Our target is a DUF306 domain-containing protein from Branchiibius, possibly a single domain of it: MTDGFKPYEEPTADVVGALNGRSFVSSTVTGHDLVADSSISLSFEDGRLAARPGCNNYSGPVAVTDGKIAWSGPAISTRMACSEELMAQDDWFSQLLTDGAELSVGDNALTLTAGDVTLEFSELQPQDEV

Our starting binder is a nanobody: EVQLLESGGGLVQPGGSLRLSCAASGRISRSLEMAWFRQAPGKERELVSEIARGEPIRYADSVKGRFTISRDNSKNTLYLQMNSLKPEDTAVYYCNALAWVGGELGDYWGQGTLVTVSS

Predicted structure:
């Protein structure tokens, strides 16, 4: 007897693993005002996040627990000096990831939600090289 | 590993122009940012200009309208076109890149190239 159907198996998503190799830039932020002409950039690789919330880059391991993404270990940062407003934006976003934010991943999009703050990101093309 | 090599510095009179180049060697699989920094004698190193993926190019206020950053991906080279140079532009100029290499984010710096703007 030949079985014409294979059992359907829902892939168990490793949510952080599904983000690896992908990069995003903020498009719409509600509930918080970003510094004028600034944006937040995210890049994921091998279970790590590199984020530039305004001034410096922060990188470290991340994990998703109960639908929330957060730093899962210490984040290391660059040490540029920028305006006080941009450096405060850095601190705000890094704290948001320390507390954890609800994560939703869509087609070419990523959304973080924390309280009344919503950060929407658009995905960048994966093949940009420098 | 990744190495950055600057060139194009030199002595130039006020009002003159120079073009700096930064050649990257090694395979950078996913670059996030490339930038020019400068450090004048007795001063802190400062950002001059930066290209970051998906973001507008940034310039320090002191160089806007005079300097232009650009990148040639086919030659793996970053450029800084410096026009209308002033004595206060005198500094060592450094190339910088942030990139994923083997699953780690690396912060790479060149050795610097000296620009002197003097009569």
């Amino acid at each position: 007897m030949t079985d014409g159907f294979k059992p359907y198996e829902e892939p168990t998503a490793d949510v952080v693993g599904a983000l690896n190799g992908r990069s995003f830039v903020s498009s719409t932020v509600t509930g918080h005002d970003l510094v004028a002409d600034s944006s937040i950039s995210l890049s994921f690789e091998d279970g790590r996040l590199a984020a530039r919330p305004g001034c410096n880059n922060y990188s470290g391991p991340v994990a998703v627990t109960d639908g929330k993404i957060a730093w899962s270990g210490p984040a290391i940062s660059t040490r540029m000096a920028c305006s006080e407003e941009l450096m405060a934006q850095d601190d705000w976003f890094s704290q948001l990831l320390t507390d954890g934010a609800e994560l939703s991943v869509g087609d070419n999009a990523l959304t973080l939600t924390a309280g009344d703050v919503t950060l929407e990101f658009s995905e960048l093309q994966p093949q940009d090289e420098v | 590993e990744v190495q950055l090599l600057e060139s194009g510095g030199g002595l130039v009179q006020p009002g003159g122009s120079l073009r700096l180049s930064c050649a990257a060697s090694g395979r950078i699989s996913r670059s996030l940012e490339m930038a020019w920094f400068r450090q004048a004698p007795g001063k802190e190193r400062e950002l001059v200009s930066e290209i970051a993926r998906g973001e507008p190019i940034r310039y320090a206020d002191s160089v806007k309208g005079r300097f232009t950053i650009s990148r040639d991906n086919s030659k793996n080279t970053l450029y800084l076109q410096m026009n209308s140079l002033k004595p206060e532009d005198t500094a060592v100029y450094y190339c910088n890149a942030l990139a994923w290499v083997g699953g780690e984010l690396g912060d790479y710096w060149g050795q610097g190239t000296l620009v002197t703007v003097s009569s």

We number sequentially along each chain, without an antibody scheme. The site centres on the target's strands, where Ser23, Ser41 and Ser43 offer hydroxyls, and Glu45, Arg48 and Arg52 offer charges. Its tail, from Leu124 to Val130, also meets the binder. Every structure and outcome here comes from computation, and none from measurement. Each round alters the template, meaning the best design so far.

We begin with E55P and L98V. Glu55, in CDR2, hydrogen-bonds to target Ser41, and Leu98, in CDR3, rests against target Asn57. The variant is predicted to bind less strongly than the template. Pro55 only grazes target Val25, Val98 hardly reaches Asn57, and the binder's Arg30 loses several contacts. Proline's inability to hydrogen-bond through its side chain and valine's shorter reach may both matter.

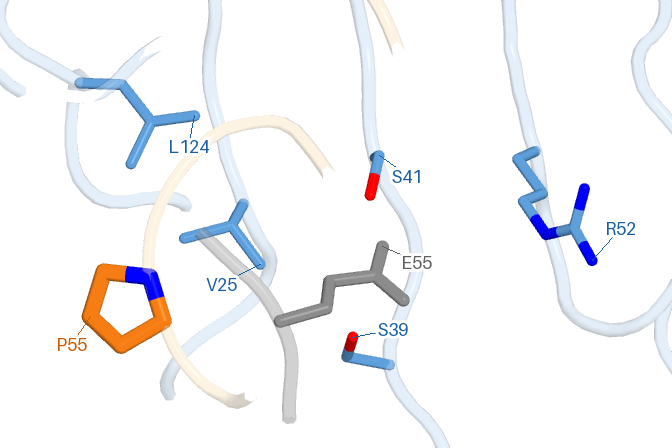
E55P near target Val25, Ser39 and Ser41, with the old side chain gray, the new one orange and target residues blue. Dashes in these pictures mark polar contacts in a single prediction; the text counts only contacts that most of the models share.

Next come E33Y and W100Q. Glu33, in CDR1, forms a salt bridge with target Arg52 and a hydrogen bond with Asn57. Trp100, in CDR3, hydrogen-bonds to target Ser43 and lies across Ser43, Glu45, Arg48, Leu49 and Ala50. This binder is a far weaker predicted hit, with no reliable placement on the target. Losing either a charge pair or a broad aromatic surface could be responsible.

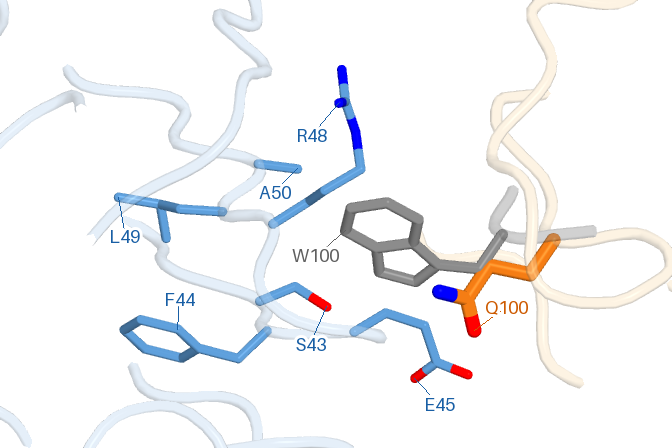
W100Q, laid onto the template's pose, near target Ser43, Glu45, Arg48 and Ala50.

Now take G54P with D107L. Gly54, in CDR2, skims target Val25 and Leu124, while Asp107, in CDR3, brushes target Thr78. For modelled binding, the pair is harmful. Pro54 does press against target Val25, Ser41 and Leu124, but Leu107 finds no lasting partner, and the bond from Glu55 to target Ser41 disappears. Proline may restrict a loop that benefits from glycine's freedom.

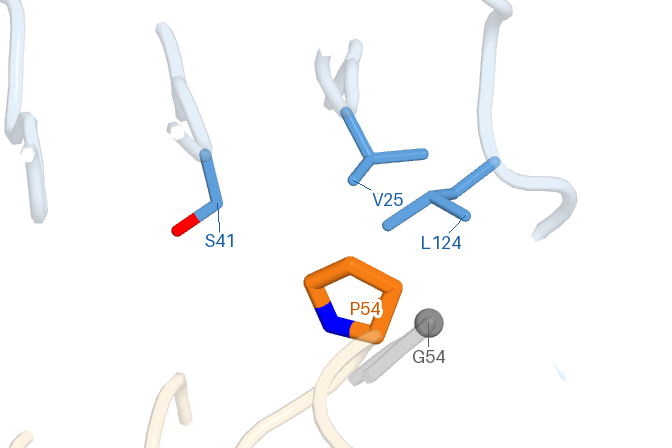
G54P beside target Val25, Ser41 and Leu124.

The next round pairs R30K with R58G. Arg30, in CDR1, lies against target Gly21, hydrogen-bonds to Ser23, Ser43 and the Phe44 backbone, and forms a salt bridge with Glu45. Arg58, in CDR2, sits near the like-charged target Arg52. The variant loses a great deal of predicted affinity, and its pose is uncertain. Lysine keeps the charge but lacks arginine's wide array of hydrogen-bond donors, a plausible cause, though glycine at 58 could also loosen CDR2.

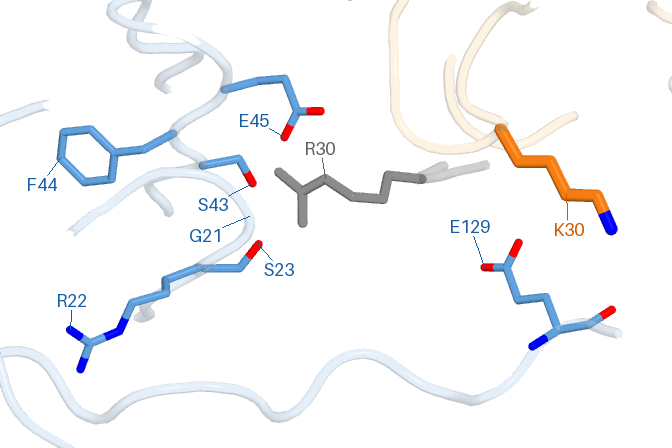
R30K among target Gly21, Ser23, Ser43, Phe44 and Glu45.

We turn to S31I, where the CDR1 serine just reaches target Val130. This substitution is expected to raise affinity. Ile31 sits firmly against the valine, probably burying nonpolar surface that serine left exposed. With nothing else changed, it earns the credit, and it joins the template.

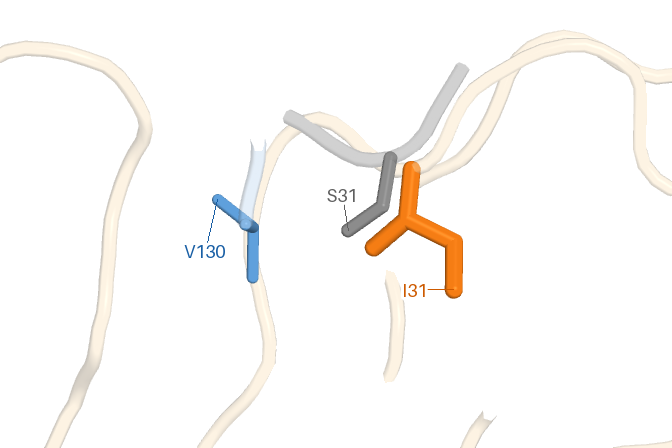
S31I next to target Val130.

Consider R30I with E55F. Arg30 holds its network around target Ser23, Ser43 and Glu45, and in this template Glu55 hydrogen-bonds to target Ser39. Were the binder to take on both, the predicted result would be a large loss of binding. No dependable pose emerges. Both new side chains are hydrophobic, and presumably neither can satisfy the polar partners left behind.

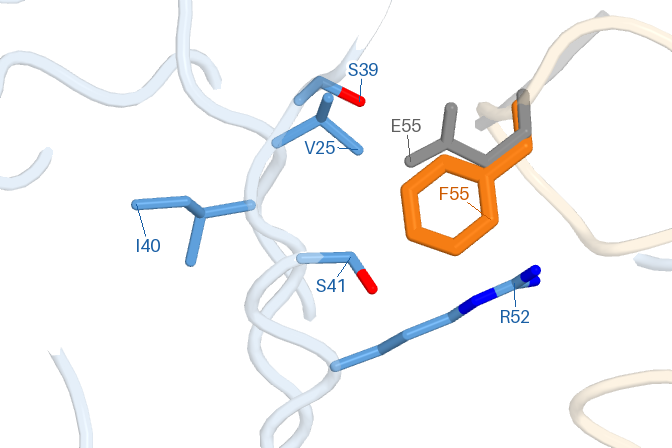
E55F, laid onto the template's pose, near target Val25, Ser39 and Ser41.

Then we have L32Y and G54H. Leu32, in CDR1, leans on target Ser43, and Gly54 lightly touches target Val25, Leu124 and Asp128. The variant is computed to bind much less strongly than the template, and it cannot be placed with confidence. Both substitutions introduce a ring, so crowding at either position is a reasonable guess.

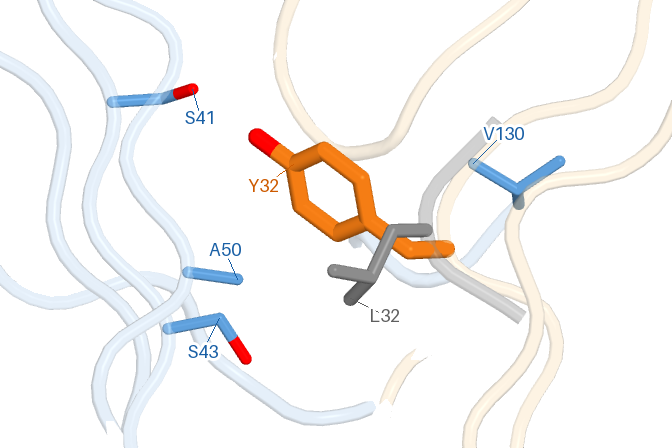
L32Y, laid onto the template's pose, near target Ser41, Ser43, Ala50 and Val130.

Staying in CDR2, we try R53L and E55Q. Arg53 hydrogen-bonds to target Ser23 and lies along Ser23, Leu124 and Glu129, while Glu55 bonds to target Ser39. This binder is a stronger predicted hit. Leu53 covers the same three residues, and its backbone bonds to target Ser41. Gln55 bonds to Ser41 and to both the side chain and backbone of Ser39, and Arg30 gains a salt bridge with target Glu129. Leucine may fit more snugly, and glutamine can donate hydrogen bonds as well as accept them. We cannot divide the credit, and both enter the template.

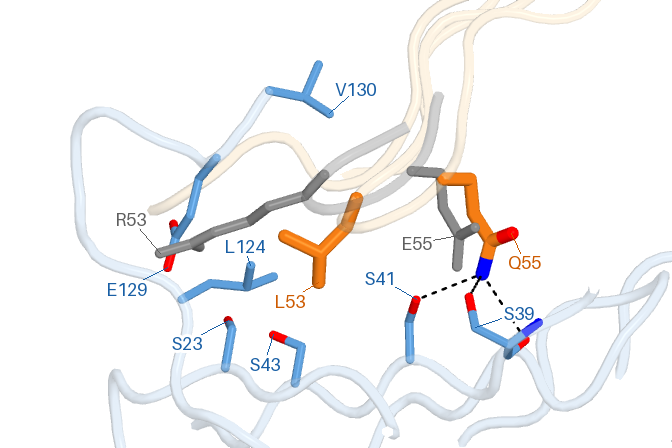
R53L and E55Q with target Ser23, Ser39, Ser41, Leu124 and Glu129.

On that template come I31F and L53P. Ile31 contacts target Val130, and Leu53 has the packing and backbone bond we just saw. For predicted binding, the combination is detrimental. Phe31 still meets Val130, but Pro53 trades target Ser23 for Val130 and gives up the bond to Ser41. Gln55 also loses its bond to the target's Ser39 backbone. Proline, with no amide hydrogen and a constrained backbone, may disturb this stretch, although phenylalanine could contribute.

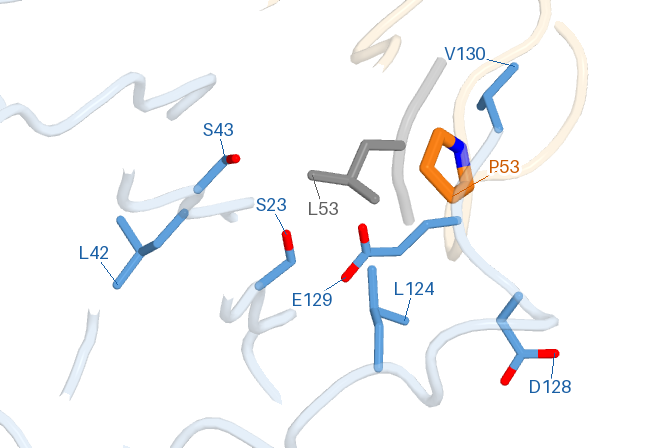
L53P near target Ser23, Leu124, Glu129 and Val130.

Next are A52D and L105Q. The binder's Ala52, in CDR2, grazes target Arg52 and Val130, and Leu105, in CDR3, covers target Ala50 and Ser59. The variant loses affinity in the prediction. Yet Asp52 forms a salt bridge with target Arg52, and Gln105 hydrogen-bonds to target Asn57 and Ser59. Meanwhile Leu32 shifts from target Ser43 to Ala50, Glu33 packs less against target Arg52, and Arg30 loses target Glu129. The new polar bonds may not repay the cost of shedding water and displacing existing contacts.

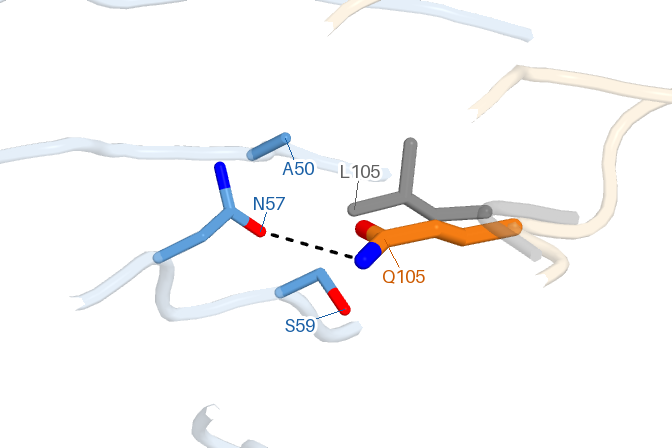
L105Q beside target Ala50, Asn57 and Ser59.

Now we look at R30N and G54D. Arg30 has its hydrogen bonds and salt bridges to target Glu45 and Glu129, while Gly54 skims target Val25, Ser39, Ser41 and Leu124. Together the substitutions are expected to lower affinity sharply. Asn30 makes no stable contact, Asp54 lies against Val25 and Leu124, and the binder's Ile51 and Arg71 lose contacts with target Val130. Asparagine is probably too short for the network, and aspartate's charge seems ill suited to hydrophobic neighbours.

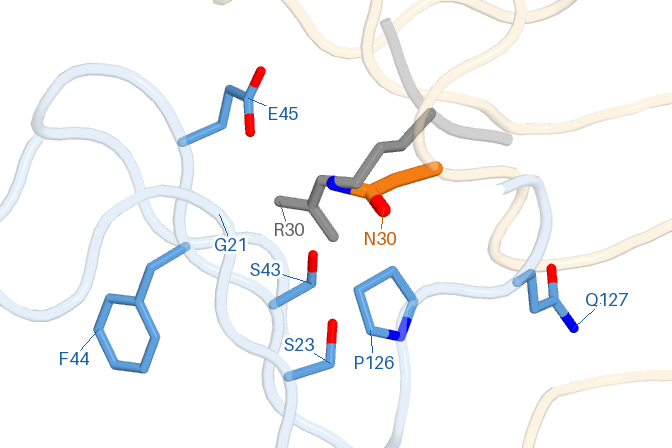
R30N near target Gly21, Ser23, Ser43, Phe44 and Glu45.

The following round combines L32I and E33D. Leu32 rests on target Ser43, and Glu33 engages target Arg52 and Asn57. Were the binder to adopt these, we would expect essentially no change in binding. Ile32 makes only glancing contact with target Ser43, Ala50 and Asn57, while Asp33 retains both the salt bridge and the hydrogen bond. That suggests the acid matters more than its exact length. The template stays as it is.

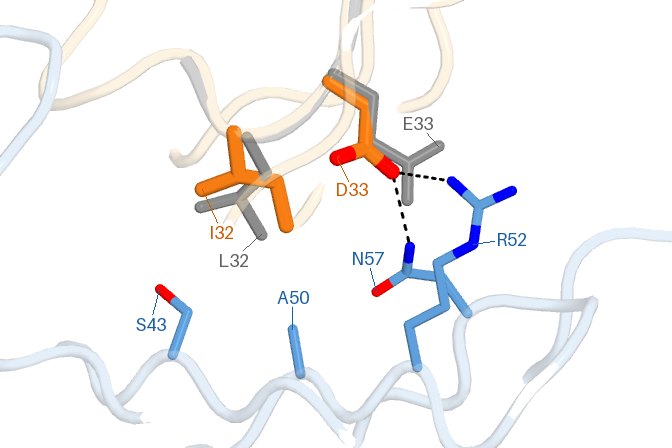
E33D and L32I with target Ser43, Ala50, Arg52 and Asn57.

Take L32V with D107N. Again Leu32 starts on target Ser43, while Asp107 has no consistent partner. This variant is predicted to bind more strongly than the template. Val32 just brushes target Ser43, Asn57 and Val130, Asn107 grazes target Thr78, and Leu53 now reaches Ser43. The smaller valine may let its neighbour settle, and removing a negative charge may suit this acidic target, but such light contacts explain little. Both substitutions are carried forward.

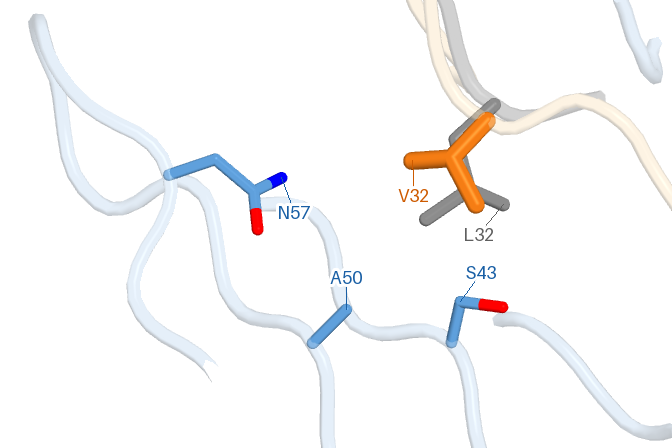
L32V near target Ser43, Ala50 and Asn57.

We move to L53Y and G54N. Leu53 now spans target Ser23, Ser43, Leu124 and Glu129, with its backbone bonded to Ser41, and Gly54 keeps its light contacts around target Val25. The binder is a much weaker hit by prediction, with no trustworthy pose. Tyrosine may be too bulky here, or the loop may need its glycine.

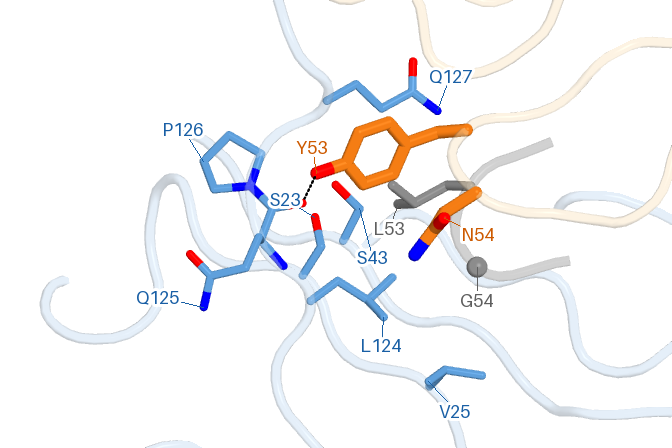
L53Y and G54N near target Ser23, Val25, Ser43 and Leu124.

Here is G103N, at a CDR3 glycine that skims target Glu45, Asp46 and Arg48. For computed binding, it is inconsequential. Asn103 lies against all three, bonds to the Asp46 backbone and uses its own backbone to bond to Arg48, but the binder's Glu104 loses its packing on that arginine. Gains and losses may cancel, and the template keeps glycine.

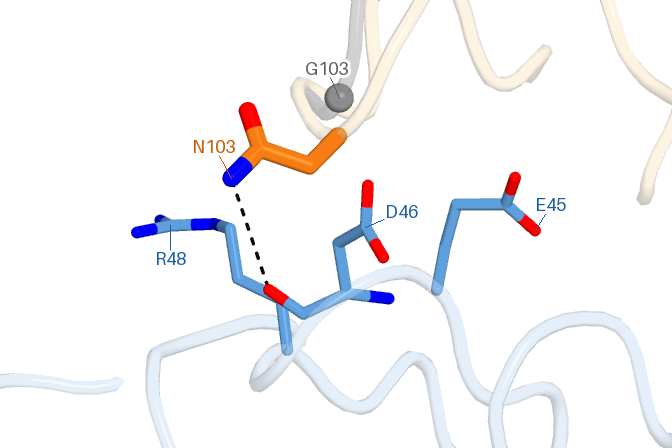
G103N beside target Glu45, Asp46 and Arg48.

Now come L53V and G103E, replacing the leucine that covers target Ser23, Ser43, Leu124 and Glu129, and the glycine beside target Asp46. The variant loses substantial predicted affinity. Val53 keeps the backbone bond to target Ser41 but packs only against Glu129 and Val130. Glu103 bonds through its backbone to target Arg48, yet brings its charge close to Asp46. Lost packing and repulsion are both plausible causes.

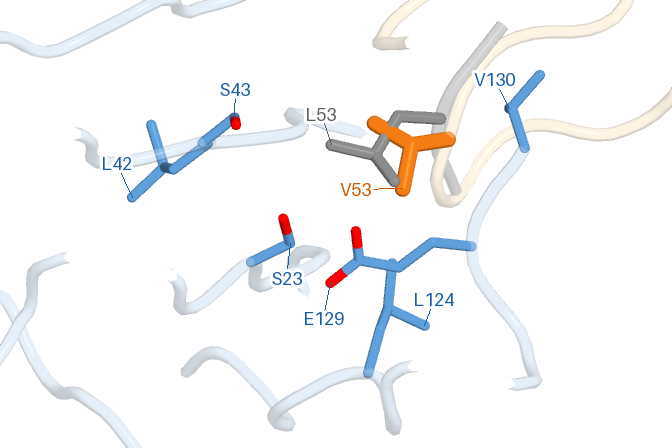
L53V near target Ser23, Ser43, Leu124, Glu129 and Val130.

Next we try V32F and L53R. Val32 only brushes target Ser43, Asn57 and Val130, and Leu53 has its usual contacts. The pair is expected to lower affinity greatly. Phe32 presses on target Ser43, Ala50, Ala51, Arg52 and Asn57. Arg53 bonds to target Ser23 and the Gln125 backbone and pairs with Glu129, but lacks the bond to Ser41. Elsewhere, Glu33 loses its salt bridge with target Arg52, and Ile31 leaves target Val130. The ring may be wedging its neighbours out of place.

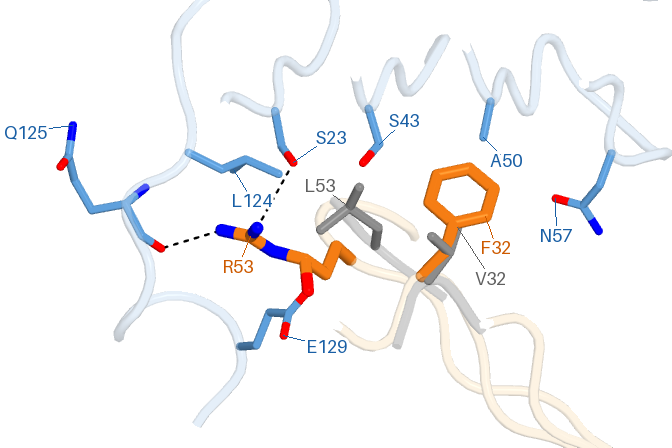
L53R and V32F with target Ser23, Ser43, Ala50, Asn57 and Glu129.

Consider also R30S with L53R. Arg30 ties together target Gly21, Ser23, Ser43, Phe44 and Glu45, and Leu53 lies alongside, on Ser23 and Ser43. Were the binder to take on these two, the modelled result would be a loss of binding. Ser30 has no persistent contact. Arg53 bonds to target Ser23, keeps the backbone bond to Ser41 and rests on Leu124, while the binder's Ile31, Ile51 and Arg71 lose contacts with target Val130. Serine probably cannot replace the network, though losing leucine may add to the cost.

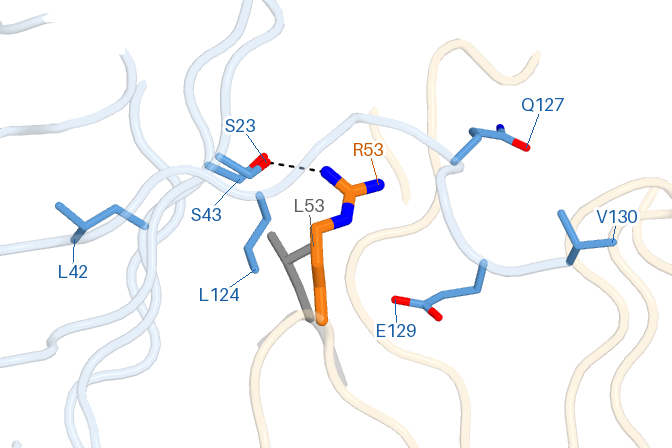
L53R near target Ser23, Ser43, Leu124 and Glu129.

The best design overall therefore carries S31I, L32V, R53L, E55Q and D107N. It has a confidently modelled interface and is predicted to bind far better than the starting nanobody.

Its sequence is: EVQLLESGGGLVQPGGSLRLSCAASGRISRIVEMAWFRQAPGKERELVSEIALGQPIRYADSVKGRFTISRDNSKNTLYLQMNSLKPEDTAVYYCNALAWVGGELGNYWGQGTLVTVSS

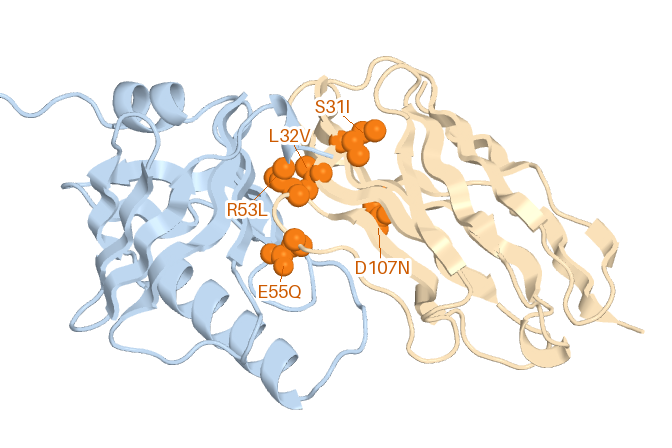
The whole final complex, with the target pale blue, the binder pale orange and side chains that differ from the start as orange spheres.

So what does this target want? Most substitutions came in pairs, so our reading of single positions is largely inference. The predictions favor arginine at binder position 30, reaching target Ser23, Ser43, Phe44 and Glu45. They favor an acid at 33 facing target Arg52, which the binder's Glu50 also engages. In CDR3, they favor keeping Trp100 across the strand surface, Glu104 paired with target Arg48, and the leucines at 98 and 105.

The clearest single preference is for isoleucine at 31, against target Val130. Beside it, the predictions favor a compact aliphatic residue at 32. In CDR2 they favor leucine at 53, glycine at 54 and glutamine at 55, whose amide suits target Ser39 and Ser41. Asparagine at 107 belongs to the best design, though its role is unclear.

They argue against aromatic rings at 32, prolines from 53 to 55, and an acid at 103 beside target Asp46. Above all, they favor preserving the existing polar networks and fitting modest side chains around them, since extra contacts often arrive without any predicted gain.